The target was a DUF892 family protein from Mucilaginibacter.

Target sequence: MTQPSKQTLSDDSLRTVFVEQLTILYNAKTNLIENLPRLVEQCTFQNLKSALREDLEDSKTQMATLKEIFKLMAASWETEKCLGVDAMIREALQQVSYKQDNHYESDMSILFYLSAIQNMQVGACKILHLLAKKIAYQPYAQLVLECLDISRDNSKLIQYVAGEYFDIAPDA

Starting binder sequence: MTEEDREELERLFKEAMALINKHDTEFARFIKGEAIANYYGASGPATVRTTRKTLQYAIRAMA

Predicted starting complex, target first:
Amino acid sequence: MTQPSKQTLSDDSLRTVFVEQLTILYNAKTNLIENLPRLVEQCTFQNLKSALREDLEDSKTQMATLKEIFKLMAASWETEKCLGVDAMIREALQQVSYKQDNHYESDMSILFYLSAIQNMQVGACKILHLLAKKIAYQPYAQLVLECLDISRDNSKLIQYVAGEYFDIAPDA
Amino acid sequence: MTEEDREELERLFKEAMALINKHDTEFARFIKGEAIANYYGASGPATVRTTRKTLQYAIRAMA
């Protein structure tokens, strides 16, 4: 065959990819829930601290939603770790520890890492939402959309913290 | 939007505006615009959630 063919992925392949990416997102949420309390404790800017507390509660809501998706699919998540998010959280905790004598730099490190983590989740949820629609099962699509909306809101909240801290209108 | 949501958002909006108007900073002017756009744009669950979060942030930041 000498030309690229337009091939449709099998339903089994689409399901496999969907479950794999849900598992990565679920494990990222588990890691956030386990580690955000330490970041909140170390954080000194009260509005950043409040934003992290909201992210913690929203991550619990998103994890419950992801569990519902796995239940509807009769699938289980593996124990595989999400190395991308895990590494970023470890880096954030290390920077906070290194900068315990400079709370401004420590808070800025938290701000940068959490902003990146939130936007990774937004990106993942966007593609998962398309996959859920492609496999034509409305409950998956609606549940993923709820996770996406929460991550978008949390990404926006982190941008508000940055805008407040610098007294600058955040970029759109 | 439920009537309960409408009442909550109205209370938050009034409180946020009162606090925001005490400041003359670039961020205060920005968050005022965000609060107004979100409040008048709130219609379904997602936009209600976004509006609530924006207004609650404004209240904390401007307190």

All structures and binding effects described here were computed rather than measured.

The first variant, G44D, was predicted to be harmful relative to the starting design. Gly44 lay in a binder loop and made no lasting contact with the target, and the aspartate variant could not be placed reliably, so contacts did not explain the result. Glycine allows backbone shapes that other residues resist, which may have mattered in this loop.

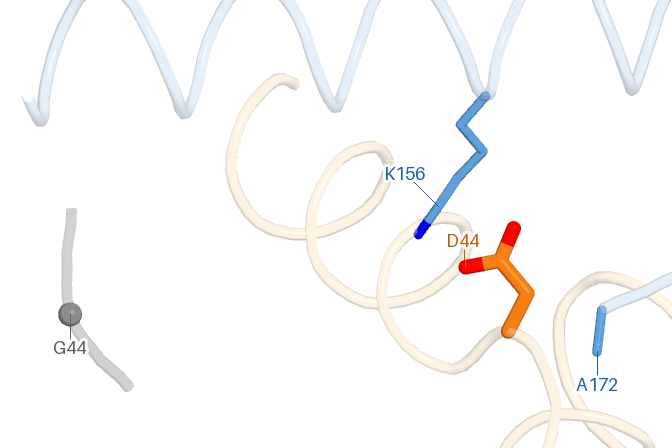
G44D laid onto the earlier design's pose, with the old side chain in gray, the new one in orange, and target Lys156 and Ala172 in blue. The close-ups each come from a single predicted structure, whose polar contacts are dashed; the text counts only contacts that most of the models share.

P45K also reduced predicted binding. Pro45, in the binder's third helix, had no persistent partner on the target, and the lysine variant's position was too uncertain to suggest a cause.

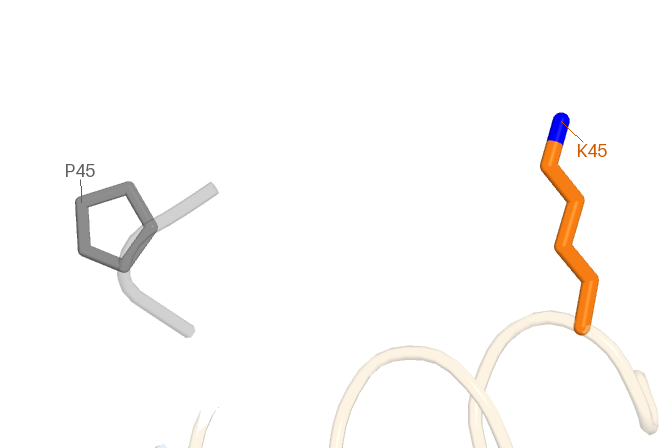
P45K laid onto the earlier design's pose, with no target residue near enough to draw.

With R49V, predicted affinity decreased. Arg49 of the binder's third helix had rested against target Asp153, bringing a positive charge to an acidic surface. No dependable arrangement emerged for the variant, but a short, neutral valine plausibly lacked both the reach and the charge for this site.

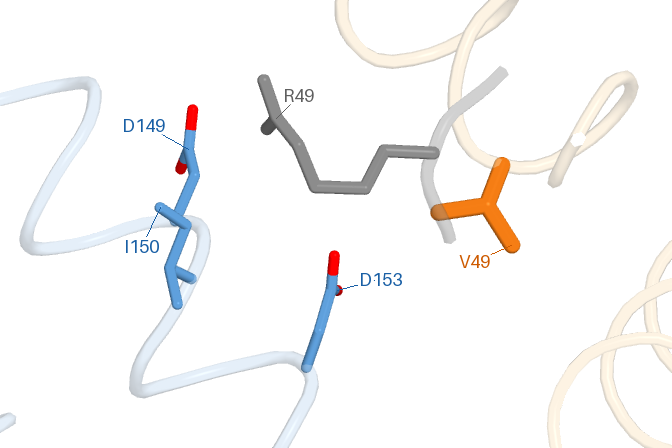
R49V beside target Asp149, Ile150 and Asp153.

T25S/F27Y/T54D was predicted to diminish binding. In the binder, loop residue Thr25 had only grazed target Asp167, while Phe27 of the second helix lay against target Tyr160, Gly163, Glu164 and Pro170. Thr54 of the third helix had touched and hydrogen-bonded to target Tyr160. Adding a hydroxyl and a charge around that ring may have been costly, but the new contacts were uncertain and no single substitution could be blamed.

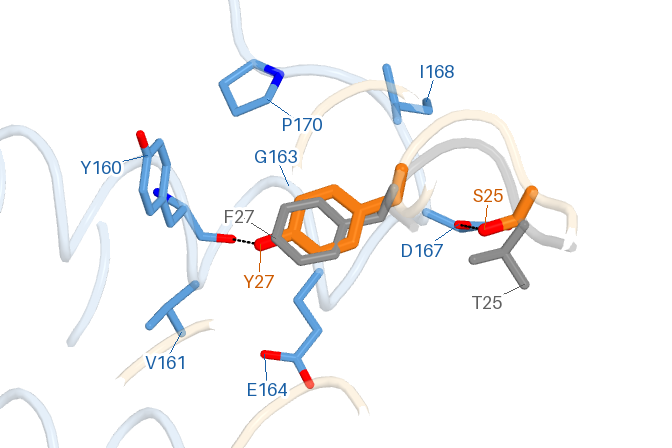
F27Y and T25S with target residues including Tyr160, Glu164, Asp167 and Pro170.

Predicted binding was reduced by N38H. Asn38, in the binder's second helix, had just brushed target Lys156. That marginal contact offered little explanation, and the histidine variant gave no trustworthy model of the complex.

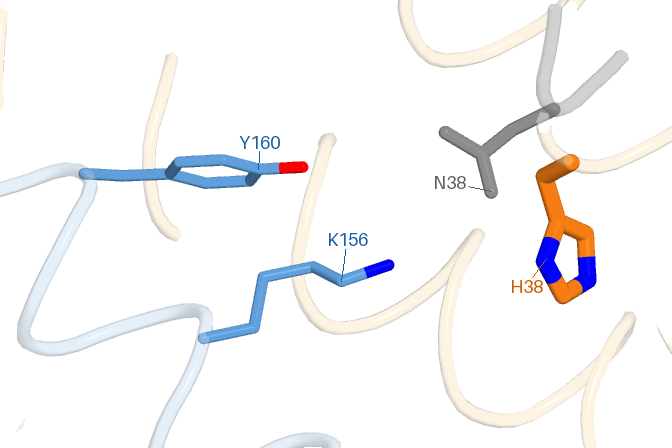
N38H laid onto the earlier design's pose, near target Lys156 and Tyr160.

R49L/K53E/Y57F was predicted to be harmful, leaving the starting design as the running best. Binder Lys53 had formed a salt bridge with target Asp58 and a hydrogen bond with target Asn154. Binder Tyr57 had hydrogen-bonded to the target's Glu164 side chain and Val161 backbone. The variant's placement was unresolved, but removing the arginine and reversing the lysine's charge probably suited the acidic surface poorly, and losing the tyrosine hydroxyl may have added to the cost.

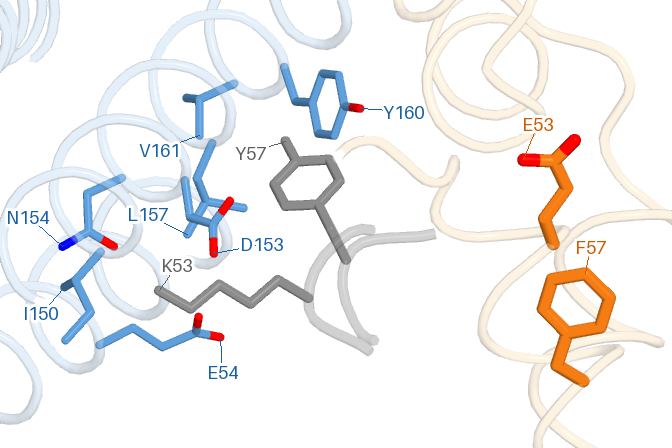
Y57F and K53E laid onto the earlier design's pose, with target residues including Glu54, Asp153, Asn154, Tyr160 and Val161.

K14D/I31M/K53I/T54V greatly improved predicted binding and became the running best. Binder Ile53 gave up the lysine's polar bonds and lay against target Asp153 and Leu157. Binder Val54 lost the threonine's hydrogen bond but stayed against target Tyr160, which binder Met31 touched just as isoleucine had. Position 14, in the binder's first helix, remained out of contact. Elsewhere, binder Glu34 gained a salt bridge to target Lys156, and binder Glu26 and Phe27 settled against target Ala169 and Asp167, respectively. More nonpolar cover for the target's Leu157 and Tyr160 was a plausible benefit, though this variant alone could not apportion the credit.

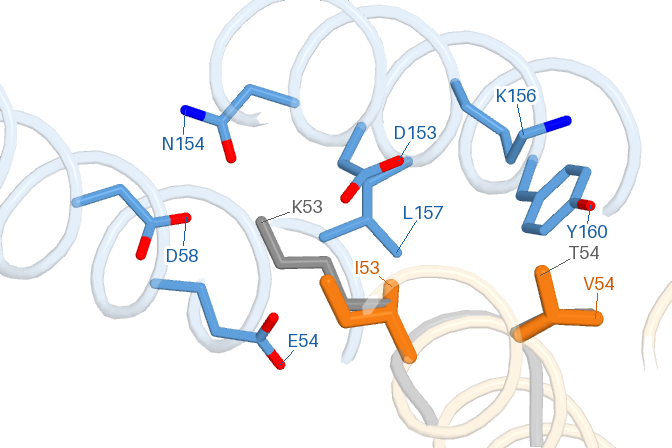
K53I and T54V with target residues including Asp58, Asp153, Leu157 and Tyr160.

Adding M62F was predicted to boost binding strongly, and it was carried forward. Neither methionine nor phenylalanine at this position in the binder's third helix held a steady contact with the target, so the contacts left the gain unexplained. The ring might have steadied the binder's own fold.

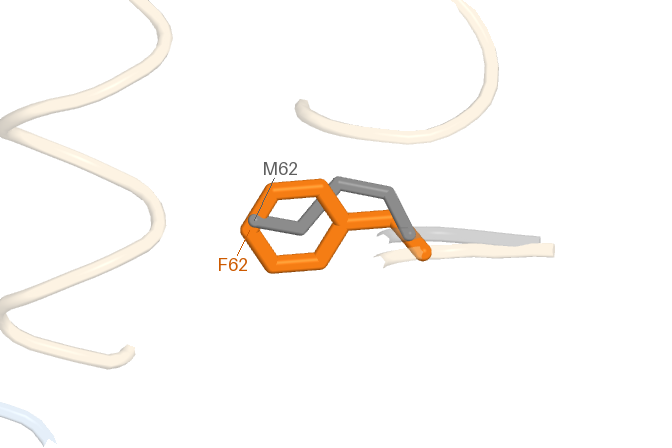
M62F, with no target residue close enough to be shown.

Y57F decreased predicted affinity relative to the new running best. The binder's ring still met target Asn47, Leu157, Tyr160, Val161 and Glu164. Without the hydroxyl, however, it lost hydrogen bonds to the target's Glu164 and to the backbone of its Tyr160 and Val161. A backbone hydrogen bond from binder Glu26 to target Asp167 disappeared too. Because the ring kept its neighbours, the comparison suggested that the hydroxyl itself was valuable.

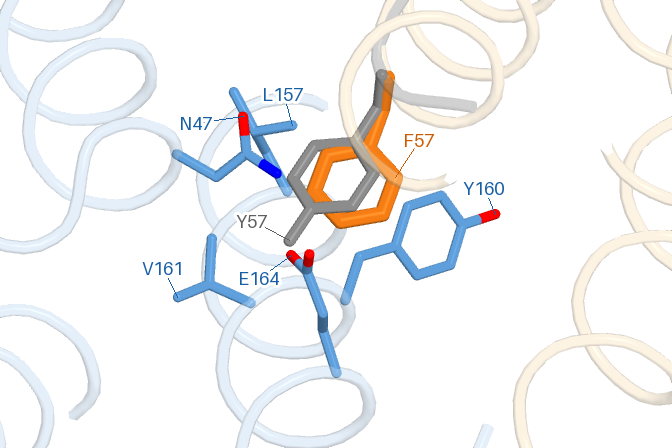
Y57F among target Asn47, Leu157, Tyr160, Val161 and Glu164.

I53K, which restored the original lysine, was predicted to be very harmful. Binder Lys53 recovered its salt bridge to target Asp58 and hydrogen bond to target Asn154, but lacked the isoleucine's contact with target Leu157. Binder Phe27 and Thr50 also lost their packing against target Asp167 and Lys156, respectively. In this setting, the polar bonds apparently did not repay the lost packing, perhaps because charged groups must shed water to pair up.

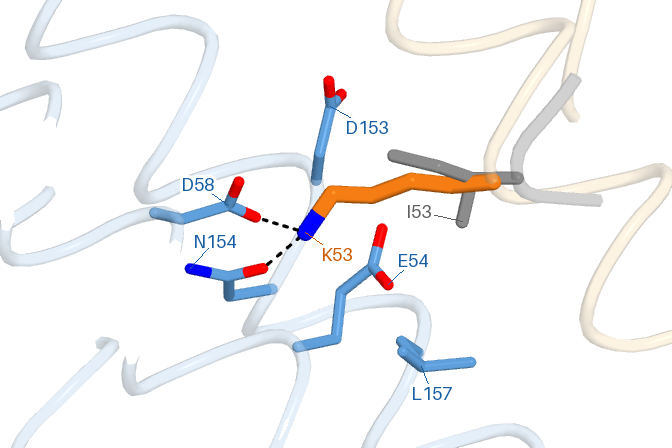
I53K with target Glu54, Asp58, Asp153, Asn154 and Leu157.

With K22G/P45K/I53K, predicted affinity increased, and this variant became the running best. This time binder Lys53 kept the contacts with target Asp153 and Leu157 while forming salt bridges to target Glu54 and Asp58. Lysine can lay its hydrocarbon stem on a nonpolar patch while its tip reaches acids, which may explain the contrast with I53K alone. Binder positions 22, in the first helix, and 45 had no stable target contact before or after, so any help from them was presumably indirect. P45K and I53K had each been predicted to be harmful alone in earlier designs, a reminder that effects need not add up.

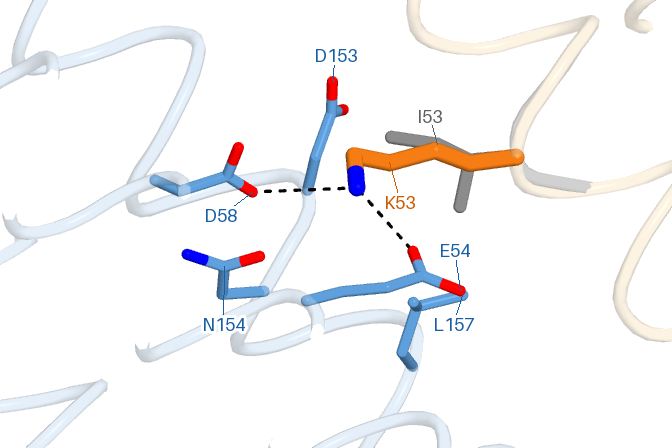
I53K alongside target Glu54, Asp58, Asp153, Asn154 and Leu157.

F30W/E34D/R49P/K53M sharply reduced predicted binding. In the binder's second helix, Trp30 kept the phenylalanine's contacts with target Tyr160, Ala169 and Pro170, and Asp34 kept the glutamate's bonds to target Lys156 and Tyr160. The third helix changed more. Binder Arg49 had formed salt bridges with target Asp58 and Asp153, whereas proline scarcely reached the latter. Binder Met53 lay against target Asp153, Lys156, Leu157 and Tyr160 but could not replace the lysine's salt bridges, and binder Arg60 lost its hydrogen bond to target Asn47. Lost charge pairing was a likely contributor.

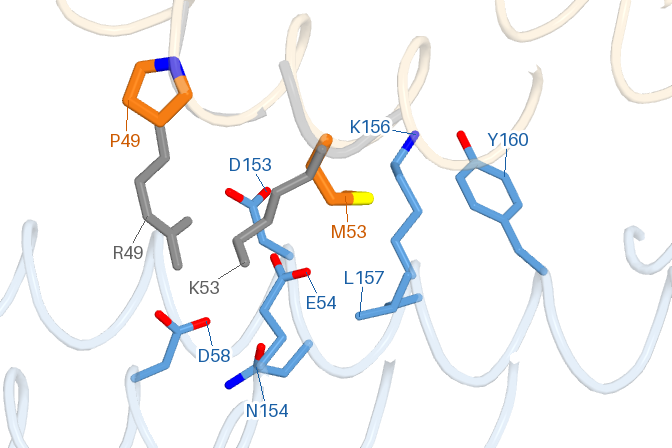
K53M and R49P with target residues including Glu54, Asp58, Asp153 and Leu157.

R49P alone was predicted to diminish binding greatly. The arginine's salt bridges and its contact with target Ile150 vanished, leaving only a glancing touch on target Asp153. Binder Lys53 gained a hydrogen bond to target Asn154, but binder Glu34 and Arg60 lost their bonds to target Lys156 and Asn47, respectively. This substitution was thus sufficient for a large predicted loss, probably through the missing charge and perhaps through proline's tendency to distort helices.

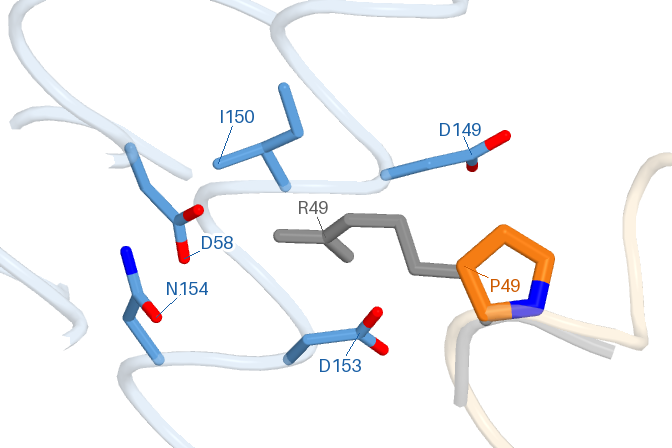
R49P near target Asp58, Asp149, Ile150, Asp153 and Asn154.

Predicted affinity decreased steeply with F30V/R49V/R60Y. Binder Arg60 had formed a salt bridge with target Glu54, hydrogen-bonded to target Asn47 and leaned on target Ser50. The variant could not be positioned with confidence, but it had replaced both interface arginines and the ring of binder Phe30, so charge pairing and packing may both have suffered.

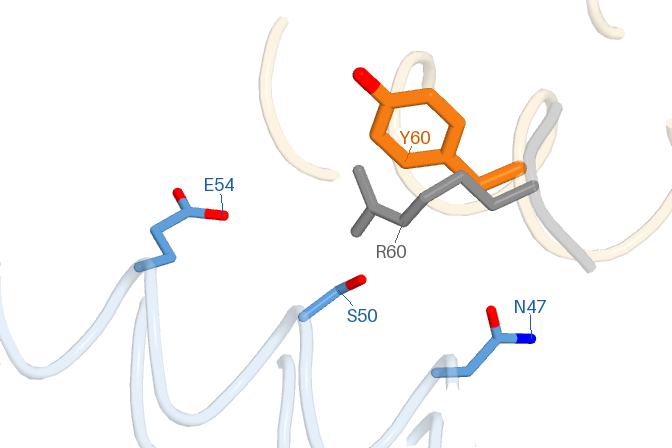
R60Y with target Asn47, Ser50 and Glu54.

F27Y/E34H/R60M was predicted to be strongly harmful. Binder Tyr27 traded packing against target Tyr160 for a hydrogen bond to its backbone. Binder His34 still bonded to that tyrosine but lost the salt bridge to target Lys156, while binder Met60 touched target Asn47 and Ser50 without the arginine's polar bonds. Binder Glu26 also came away from target Asp167, and binder Lys53 from target Leu157. The lost salt bridges offered one explanation, though the substitutions were not tested separately.

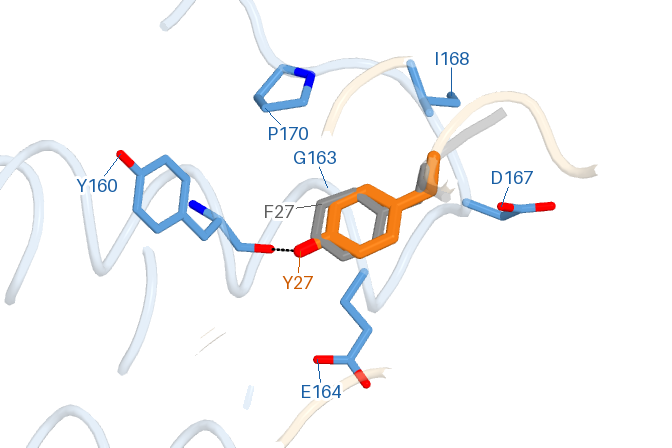
F27Y among target Tyr160, Gly163, Glu164, Asp167, Ile168 and Pro170.

E26Y/F27W/R49P/Y57F greatly reduced predicted binding. Binder Glu26 and Phe27 had held the target loop from Asp167 to Pro170 through packing and backbone hydrogen bonds. Larger rings might have crowded that loop, but no reliable complex was available to show it. R49P and Y57F had also each been predicted to be harmful alone, so little could be concluded about the other substitutions.

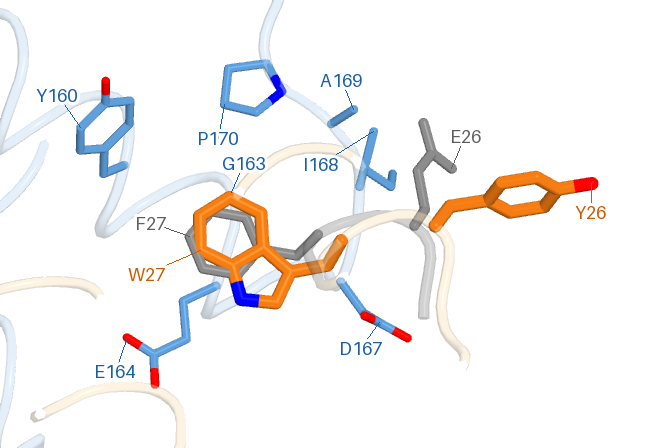
F27W and E26Y with target residues including Tyr160, Asp167, Ile168, Ala169 and Pro170.

The best design overall was the one produced by K22G/P45K/I53K, with predicted binding greatly improved over the start. It differed from the starting design by K14D/K22G/I31M/P45K/T54V/M62F, binder position 53 having returned to lysine.

Final binder sequence: MTEEDREELERLFDEAMALINGHDTEFARFMKGEAIANYYGASGKATVRTTRKVLQYAIRAFA

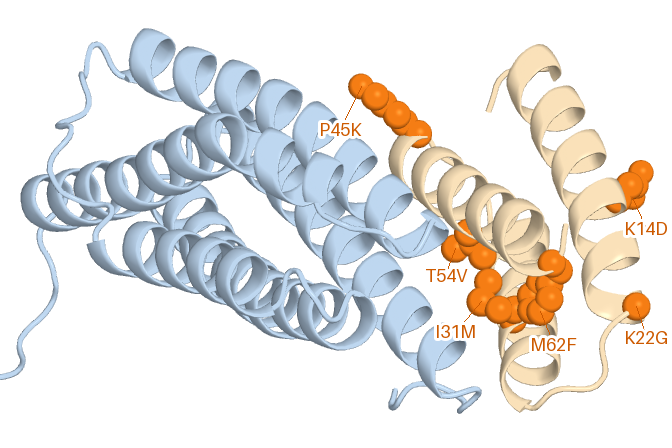
The whole final complex, with the target in pale blue, the binder in pale orange and side chains that differ from the start as orange spheres.

The predictions favored a binder that surrounded target Tyr160 with aromatic and nonpolar side chains, here Phe27, Phe30, Met31 and Val54. At the edges of that cluster, binder Glu34 paired with target Lys156, and binder Glu26 lay along the target loop at Asp167. Binder position 57 did better as tyrosine, supplying both a ring and a hydroxyl. Opposite the target's acidic Glu54, Asp58 and Asp153, the predictions favored long, positive side chains: the binder's Arg49 most clearly, and Arg60 on the evidence of combined substitutions only. Binder position 53 could be isoleucine or lysine, with lysine favored in the setting where it also lay against target Leu157. Binder Phe62 was worth keeping despite having no steady target contact.

The predictions disfavored valine or proline at binder position 49, loss of the hydroxyl at 57, aspartate at 44, histidine at 38, and combinations that removed salt bridges from the binder's arginines.